# Side-chain swaps in an antibody Fv against a DUF3173 protein

A helix-borne tyrosine was the landmark of this site on a bacterial DUF3173 domain-containing protein. The heavy-chain loops of the starting antibody Fv gathered around its ring, with methionines and glutamates of the target nearby. All complexes here were modelled, and every outcome was a prediction rather than a measurement.

Target sequence: MITISKNEIMIQTGYTHSIASRIIREAKQYMVNEGYNFYANKRLNRVPVEVVNQMLGIELKGSEYIGNIPPER

Starting Fv: VH: EVQLVQSGAEVKKPGSSVKVSCKASGGTSKSLKSSWVRQAPGQGLEWMGAIDPVFDTVNYAQKFQGRVTITADESTSTAYMELSSLRSEDTAVYYCAREIYIFYEGIYWGQGTLVTVSS VL: NFMLTQPHSVSESPGKTVTISCTRSSGDDINSYFQWYQQRPGSAPTTVIYESTKRASGVPDRFSGSIDSSSNSASLTISGLKTEDEADYYCQSRDRTIGADIFGGGTKLTVL

Modelled complex:
């Protein structure tokens, strides 16, 4: 799964820390609303890049993250 | 500011179909989920289904499965709901609702579309 | 899927506080939040509360939402009640296993 962090959002957009944190929080909320309980973790700092791109109407570049983020529900 | 504008009222005969549109404009470029909710005269709100363009999924309430089709055209920011095999009990106001997550976050409602089914 | 139960009607005097309850019949999914919608006669619904406790833009701070996970329920509280608050109020929650939105039957608030 291609994901994006707060810092990657800030670098690519120039958004403030506050705005980038809100984007991560809302993307996590969206994933939780769709049944992905993994994203209820408050310490999680990466979200699917496609969710962010749909929310913003832009095309950010994510990274392939191999850690504990599941690719599916 | 986000606005959802629906197509105008329709009068239909039993057995026909109706297609209602819902166009988003204003403060956001995209919605992630578009839902359709109806309200028969004097009755409560009844969920019909929703489309999610991120997952390319459509979910329908069991009651409407087989009669309802929900689609979206992201290039025009327009969602559609089509209800077939209309009966008199389908007479209702049909609402669209959209979830917005960033800037103007919340759930926004269209003005409603009255569909009257009469013989 | 579950049902949401609301009182059919509530009434209270201007300046007082009213609480409208919304109880989920089954499941205790802590990640399934509640929304509250207001509908005045002849008008479309508008959002008052989303994500259980967050006020929608333009909603006065005398409106508040809360949850009680031990009773699998949510509440909408309106303090400093005004005559313009007279409306129907609907709660809504999502069954996340099937992706369906469930609406309560609605509560008619009368301000006497």
């Amino acid at each position: 799964m291609i994901t994006i962090s707060k810092n990657e959002i800030m670098i690519q957009t120039g958004y403030t820390h506050s705005i980038a944190s809100r984007i991560i929080r809302e993307a996590k909320q969206y994933m939780v609303n769709e049944g992905y309980n993994f994203y209820a973790n408050k310490r999680l700092n990466r979200v699917p890049v496609e969710v962010v791109n749909q929310m913003l109407g832009i095309e950010l570049k994510g990274s392939e993250y191999i850690g504990n983020i599941p690719p599916e529900r | 500011e986000v606005q959802l504008v629906q197509s105008g009222a329709e009068v239909k005969k039993p057995g026909s179909s109706v297609k209602v549109s819902c166009k988003a404009s204003g403060g956001t470029s995209k919605s992630l989920k578009s839902s359709w909710v109806r309200q028969a005269p004097g009755q409560g709100l009844e969920w019909m289904g929703a489309i999610d363009p991120v997952f390319d999924t459509v979910n329908y309430a069991q009651k409407f499965q087989g009669r309802v089709t929900i689609t979206a055209d992201e290039s025009t920011s327009t969602a559609y709901m089509e209800l077939s095999s209309l009966r008199s009990e389908d007479t209702a106001v049909y609402y669209c609702a959209r979830e917005i997550y960033i800037f103007y976050e919340g759930i926004y409602w269209g003005q409603g579309t009255l569909v009257t089914v009469s013989s | 899927n579950f049902m949401l139960t609301q009182p059919h009607s509530v009434s209270e005097s201007p300046g007082k506080t009213v609480t409208i309850s919304c109880t989920r019949s089954s499941g205790d999914d802590i990640n399934s939040y509640f929304q509250w919608y207001q509908q005045r006669p002849g008008s479309a619904p508008t959002t008052v509360i989303y994500e259980s406790t967050k006020r929608a833009s333009g909603v006065p701070d005398r409106f508040s939402g809360s949850i009680d996970s031990s009773s699998n329920s949510a509440s909408l509280t309106i303090s400093g009640l005004k005559t313009e608050d007279e409306a129907d109020y609907y709660c809504q929650s999502r069954d996340r296993t099937i992706g369906a939105d469930i609406f309560g039957g609605g509560t008619k608030l009368t301000v006497l």

The prefixes H: and L: mark the binder's heavy and light chains, while target residues, such as that tyrosine, Y30, have none. Numbering is sequential along each chain. Each round tested swaps on the working design, meaning the best one so far.

## 1. L:R94H

I'd call L:R94H a predicted loser for binding, and it was dropped. In CDR-L3, L:R94 had formed a salt bridge with E34. Histidine is shorter and mostly uncharged, so it probably could not replace that pairing, although the variant gave no reliable pose to inspect.

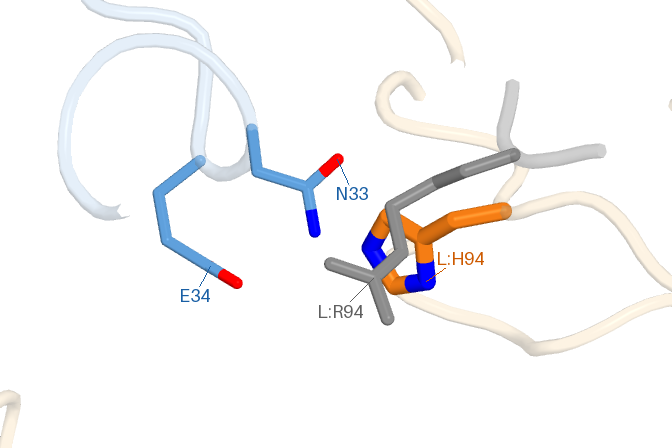
L:R94H beside N33 and E34, with the old side chain in gray, the new one in orange and target residues in blue. Throughout, dashed lines are the polar contacts of just the one model drawn; some don't hold up in repeat predictions, and the text doesn't count them.

## 2. L:R96Q

L:R96Q led to a large predicted affinity loss and was discarded. This CDR-L3 arginine had hydrogen-bonded to N37 and the V32 backbone while lying against N33 and G35. The variant could not be placed with confidence. Glutamine can donate hydrogen bonds, but it may have lacked the reach and positive charge suited to the end of this helix.

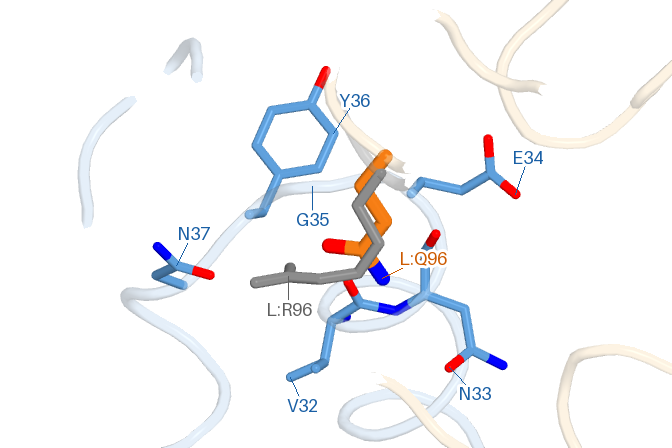
L:R96Q laid onto the earlier design's pose, with the target stretch from V32 to N37.

## 3. H:L32E/H:I102V

Once H:L32E/H:I102V was in the sequence, predicted affinity was lower, so neither swap was kept. H:L32 in CDR-H1 had rested against Y30, Q54 and M55, and H:I102 in CDR-H3 against R22, I23, E26, M55 and L56. Glutamate brought charge to a largely nonpolar contact, and valine shortened a well-surrounded side chain. Either could have hurt, and no dependable pose emerged.

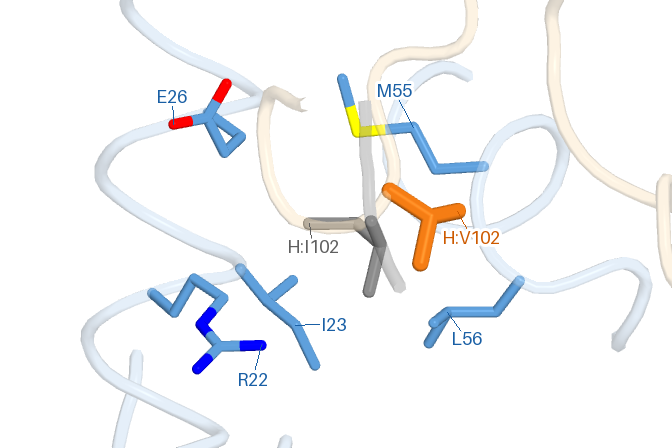
H:I102V laid onto the earlier design's pose, with R22, I23, E26, M55 and L56.

## 4. H:F55M/L:E51N

The H:F55M/L:E51N variant's predicted affinity sank below that of the working design, which stayed unchanged. H:F55 in CDR-H2 had contacted Y30, M31, E34 and Y36. L:E51 in CDR-L2 had touched Q29 and sat near the like-charged E26. Losing the aromatic ring may have outweighed any relief from repulsion, but the new pose was uncertain and neither swap was tested alone.

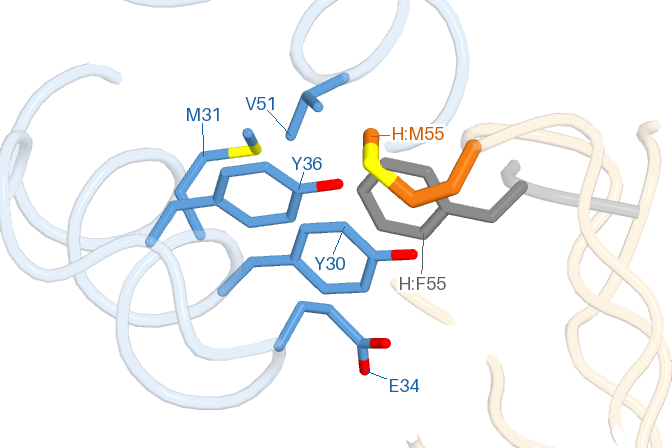
H:F55M with Y30, M31, E34, Y36 and V51.

## 5. H:K30R/H:P53L

I'd call H:K30R/H:P53L a predicted winner for binding by a wide margin, and both swaps entered the working design. In CDR-H1, H:K30 had leaned on Q54, whereas arginine lay along M55, L56 and G57 and hydrogen-bonded to the L56 backbone. In CDR-H2, H:P53 had made no steady contact, and leucine only grazed Q54.

Its neighbour H:V54 gained packing against E50 and V51, and H:E74 gained a hydrogen bond to Q54, while H:F55 lost touch with E34 and Y36. Removing proline may have let the loop settle differently, but this round could not divide the credit.

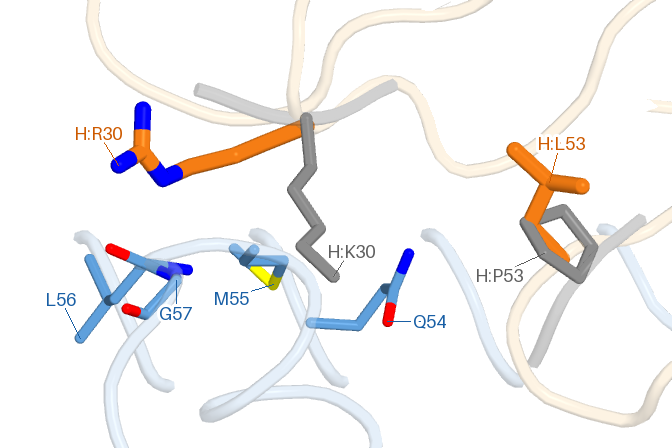
H:K30R/H:P53L with Q54, M55, L56 and G57.

## 6. L:Y33R

L:Y33R brought a large predicted affinity loss and was rejected. The CDR-L1 tyrosine had rested on Q29, and with arginine there was no trustworthy pose. A long, positively charged side chain may have been hard to accommodate here, though the old contact alone did not explain so steep a fall.

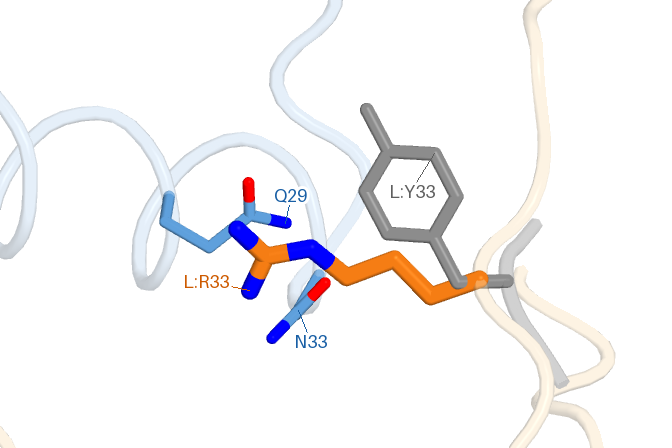
L:Y33R laid onto the earlier design's pose, with Q29 and N33.

## 7. H:D52Y

With H:D52Y in the sequence, expected affinity was far lower, and the working design stood. H:D52 in CDR-H2 had hydrogen-bonded to Y30 while sitting close to the negative charge of E34. Tyrosine removed the like charge, but its ring was probably too bulky for the space beside Y30. The modelled complex was too uncertain to confirm this.

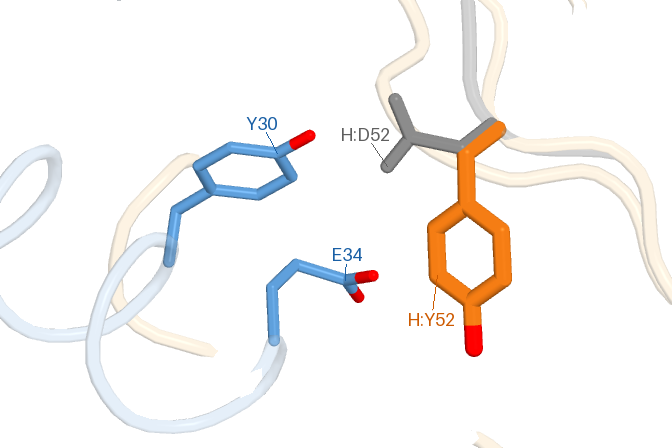
H:D52Y laid onto the earlier design's pose, with Y30 and E34.

## 8. H:D52S

The H:D52S variant's predicted affinity rose above the working design's, and the swap was carried forward. Serine kept the hydrogen bond to Y30 without placing a negative charge beside E34. Elsewhere, Q54 traded its hydrogen bond with H:E74 for one with the H:S31 backbone. Together with round 7, this suggested that removing the charge paid off when the replacement stayed small and polar.

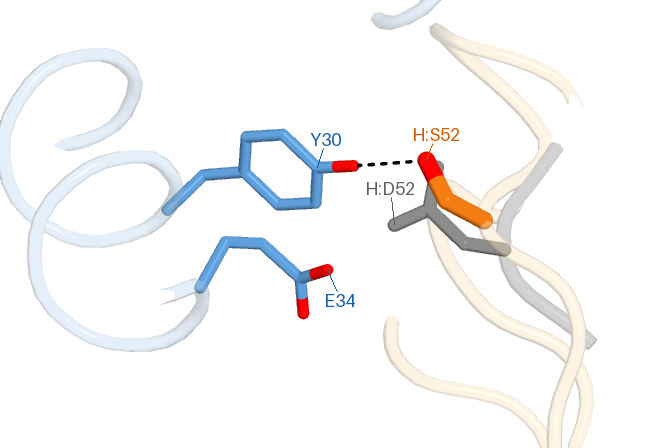
H:D52S with Y30 and E34.

## 9. L:R96N

I'd call L:R96N a heavy loser for predicted binding, so arginine stayed. No convincing pose remained to show what became of the contacts with V32, N33, G35 and N37. Asparagine is shorter still than the glutamine of round 2, and the loss with both neutral amides pointed to a need for arginine's length, charge or hydrogen-bonding geometry.

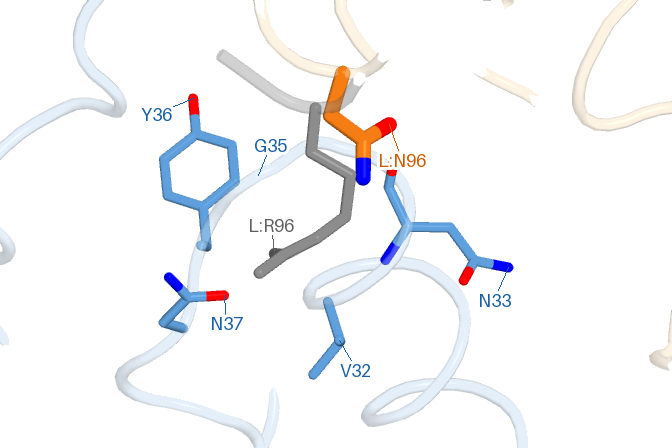
L:R96N with V32, N33, G35, Y36 and N37.

## 10. H:Y104E

H:Y104E gave a predicted affinity gain and joined the working design. Neither tyrosine nor glutamate at this CDR-H3 position touched the target steadily, so direct contacts did not explain the result. However, the adjacent H:F103 gained packing against L56, and the backbones of H:R30 and M55 formed a hydrogen bond. The swap may have acted indirectly, by changing how the loops sat.

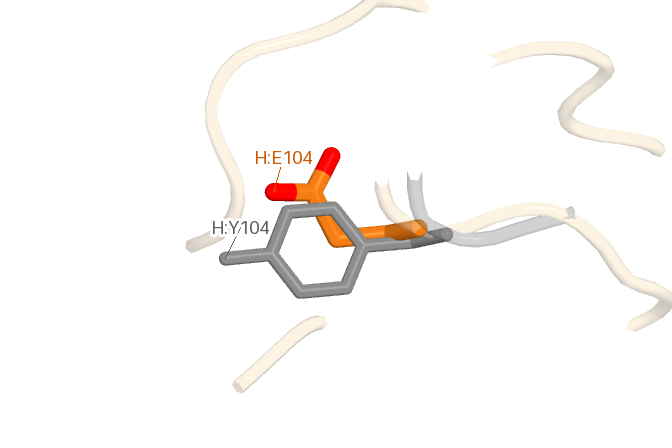
H:Y104E, with no target residue close enough to be drawn.

## 11. H:L32T

Once H:L32T was in place, computed affinity was far lower, and leucine was retained. Leucine had spanned Y30, Q54 and M55, but threonine reached only Y30, and H:K33 also stopped packing against E34. New contacts from H:R30 and H:E74 to Q54, and from H:Y101 to M55, did not compensate. The patch seemed to need a longer nonpolar side chain, which also fitted the glutamate variant of round 3.

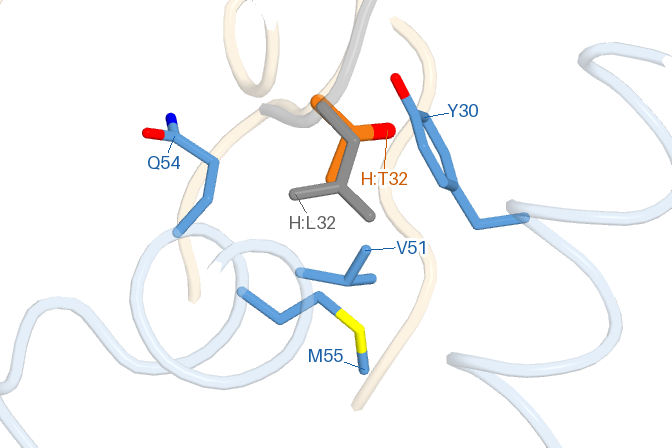
H:L32T with Y30, V51, Q54 and M55.

## 12. L:Y33F

The L:Y33F variant's predicted affinity stayed about level with the working design's, and the swap was not adopted. Where tyrosine had packed against Q29, phenylalanine only brushed Q29, V32 and N33. Hydrogen bonds to R73 appeared from H:N59 and the L:I98 backbone, without a net benefit. The tyrosine hydroxyl therefore looked dispensable.

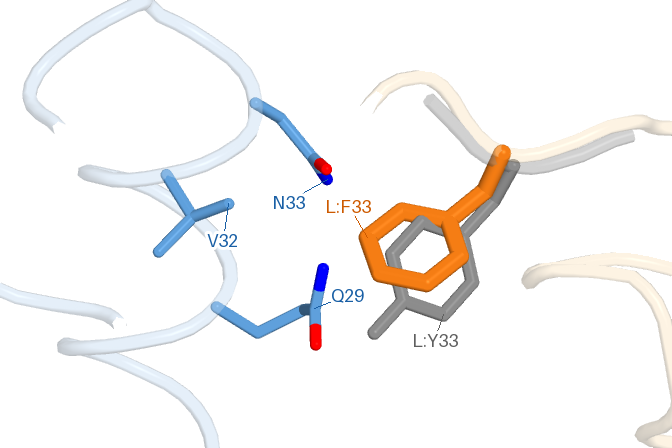
L:Y33F with Q29, V32 and N33.

## 13. H:R30K

I'd call H:R30K neutral for predicted binding, and arginine remained. By this stage H:R30 touched G57 and shared a backbone-to-backbone hydrogen bond with M55, and lysine did the same. A main-chain bond needs no particular side chain, which may explain the tolerance. This reversal hinted that H:P53L had mattered more in round 5, although the background had since changed.

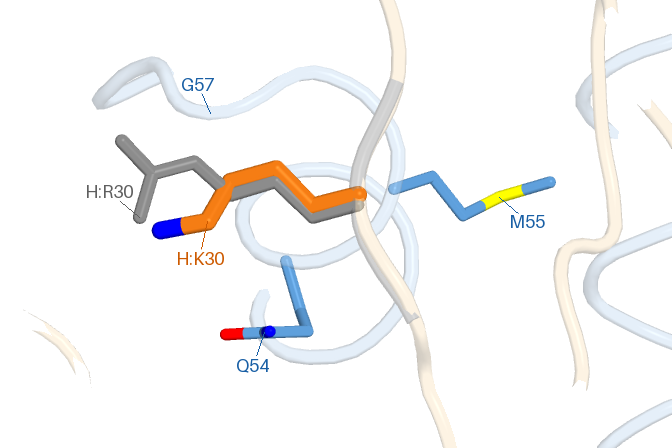
H:R30K with Q54, M55 and G57.

## 14. L:Y33T

L:Y33T came out near parity in predicted affinity, so tyrosine stayed. Threonine made only glancing contact with Q29 and N33 in place of the ring's packing on Q29. Since both phenylalanine and threonine were tolerated, the loss in round 6 probably arose from introducing arginine more than from removing tyrosine.

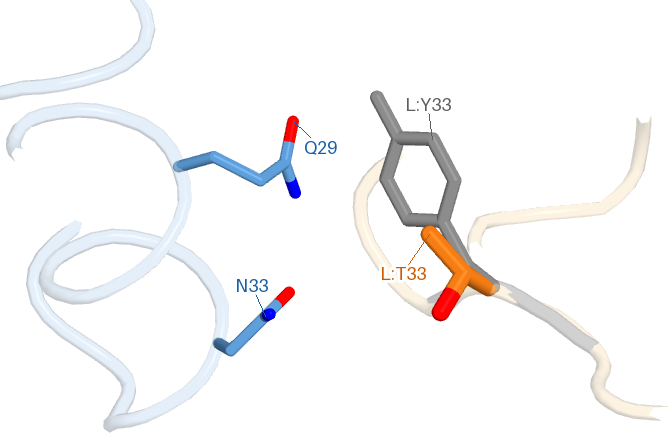
L:Y33T with Q29 and N33.

## 15. H:E105P/L:R94Y

With H:E105P/L:R94Y in the sequence, predicted affinity was far lower, and both swaps were dropped. H:E105 in CDR-H3 had sat near the like-charged E26, and L:R94 had paired with E34. The binder now took a different pose, in which the proline just skimmed Q54 and the tyrosine L56. Losing the salt bridge was a plausible cause, as in round 1, but proline could also have distorted CDR-H3.

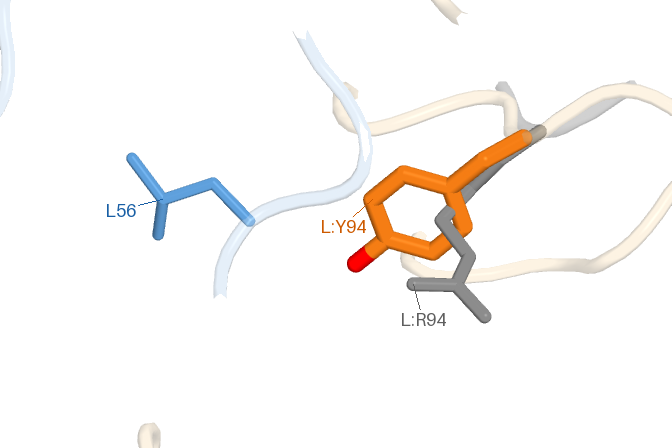
L:R94Y with L56, the old binder laid onto the new pose.

## The resulting design and the target's preferences

The best design overall was the one reached in round 10. It carried H:K30R/H:D52S/H:P53L/H:Y104E with an unchanged light chain. Its interface was modelled with confidence, and it was predicted to bind far better than the start.

Final Fv: VH: EVQLVQSGAEVKKPGSSVKVSCKASGGTSRSLKSSWVRQAPGQGLEWMGAISLVFDTVNYAQKFQGRVTITADESTSTAYMELSSLRSEDTAVYYCAREIYIFEEGIYWGQGTLVTVSS VL: NFMLTQPHSVSESPGKTVTISCTRSSGDDINSYFQWYQQRPGSAPTTVIYESTKRASGVPDRFSGSIDSSSNSASLTISGLKTEDEADYYCQSRDRTIGADIFGGGTKLTVL

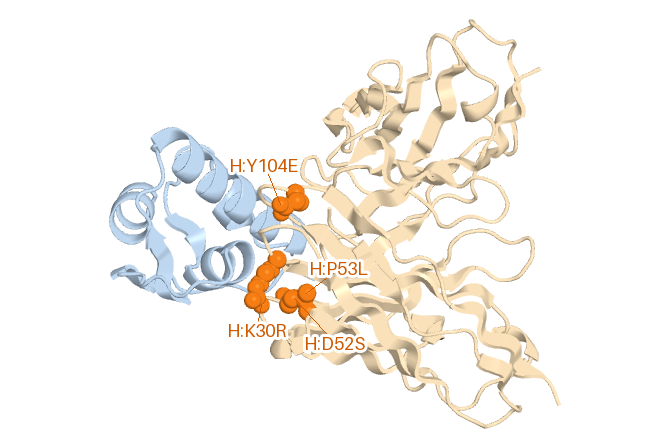
The whole final complex, with the target in pale blue, the binder in pale orange and side chains that differ from the start as orange spheres.

The predictions favored nonpolar cover around Y30 and M55, most clearly from leucine at H:32. H:V54, H:F55, H:Y101, H:I102 and H:F103 extended that packing, though none was swapped alone. A small, neutral hydrogen-bonding residue suited H:52 beside Y30. Positive side chains at H:33 and L:94 paired with E34, and arginine at L:96 held N37 and the V32 backbone.

There was more freedom at H:30, which took arginine or lysine, and at L:33, which took tyrosine, phenylalanine or threonine. Leucine at H:53 and glutamate at H:104 accompanied gains despite little or no direct contact. The predictions argued against a short or charged replacement at H:32, bulk or negative charge at H:52, arginine at L:33, and giving up the arginine at either L:94 or L:96.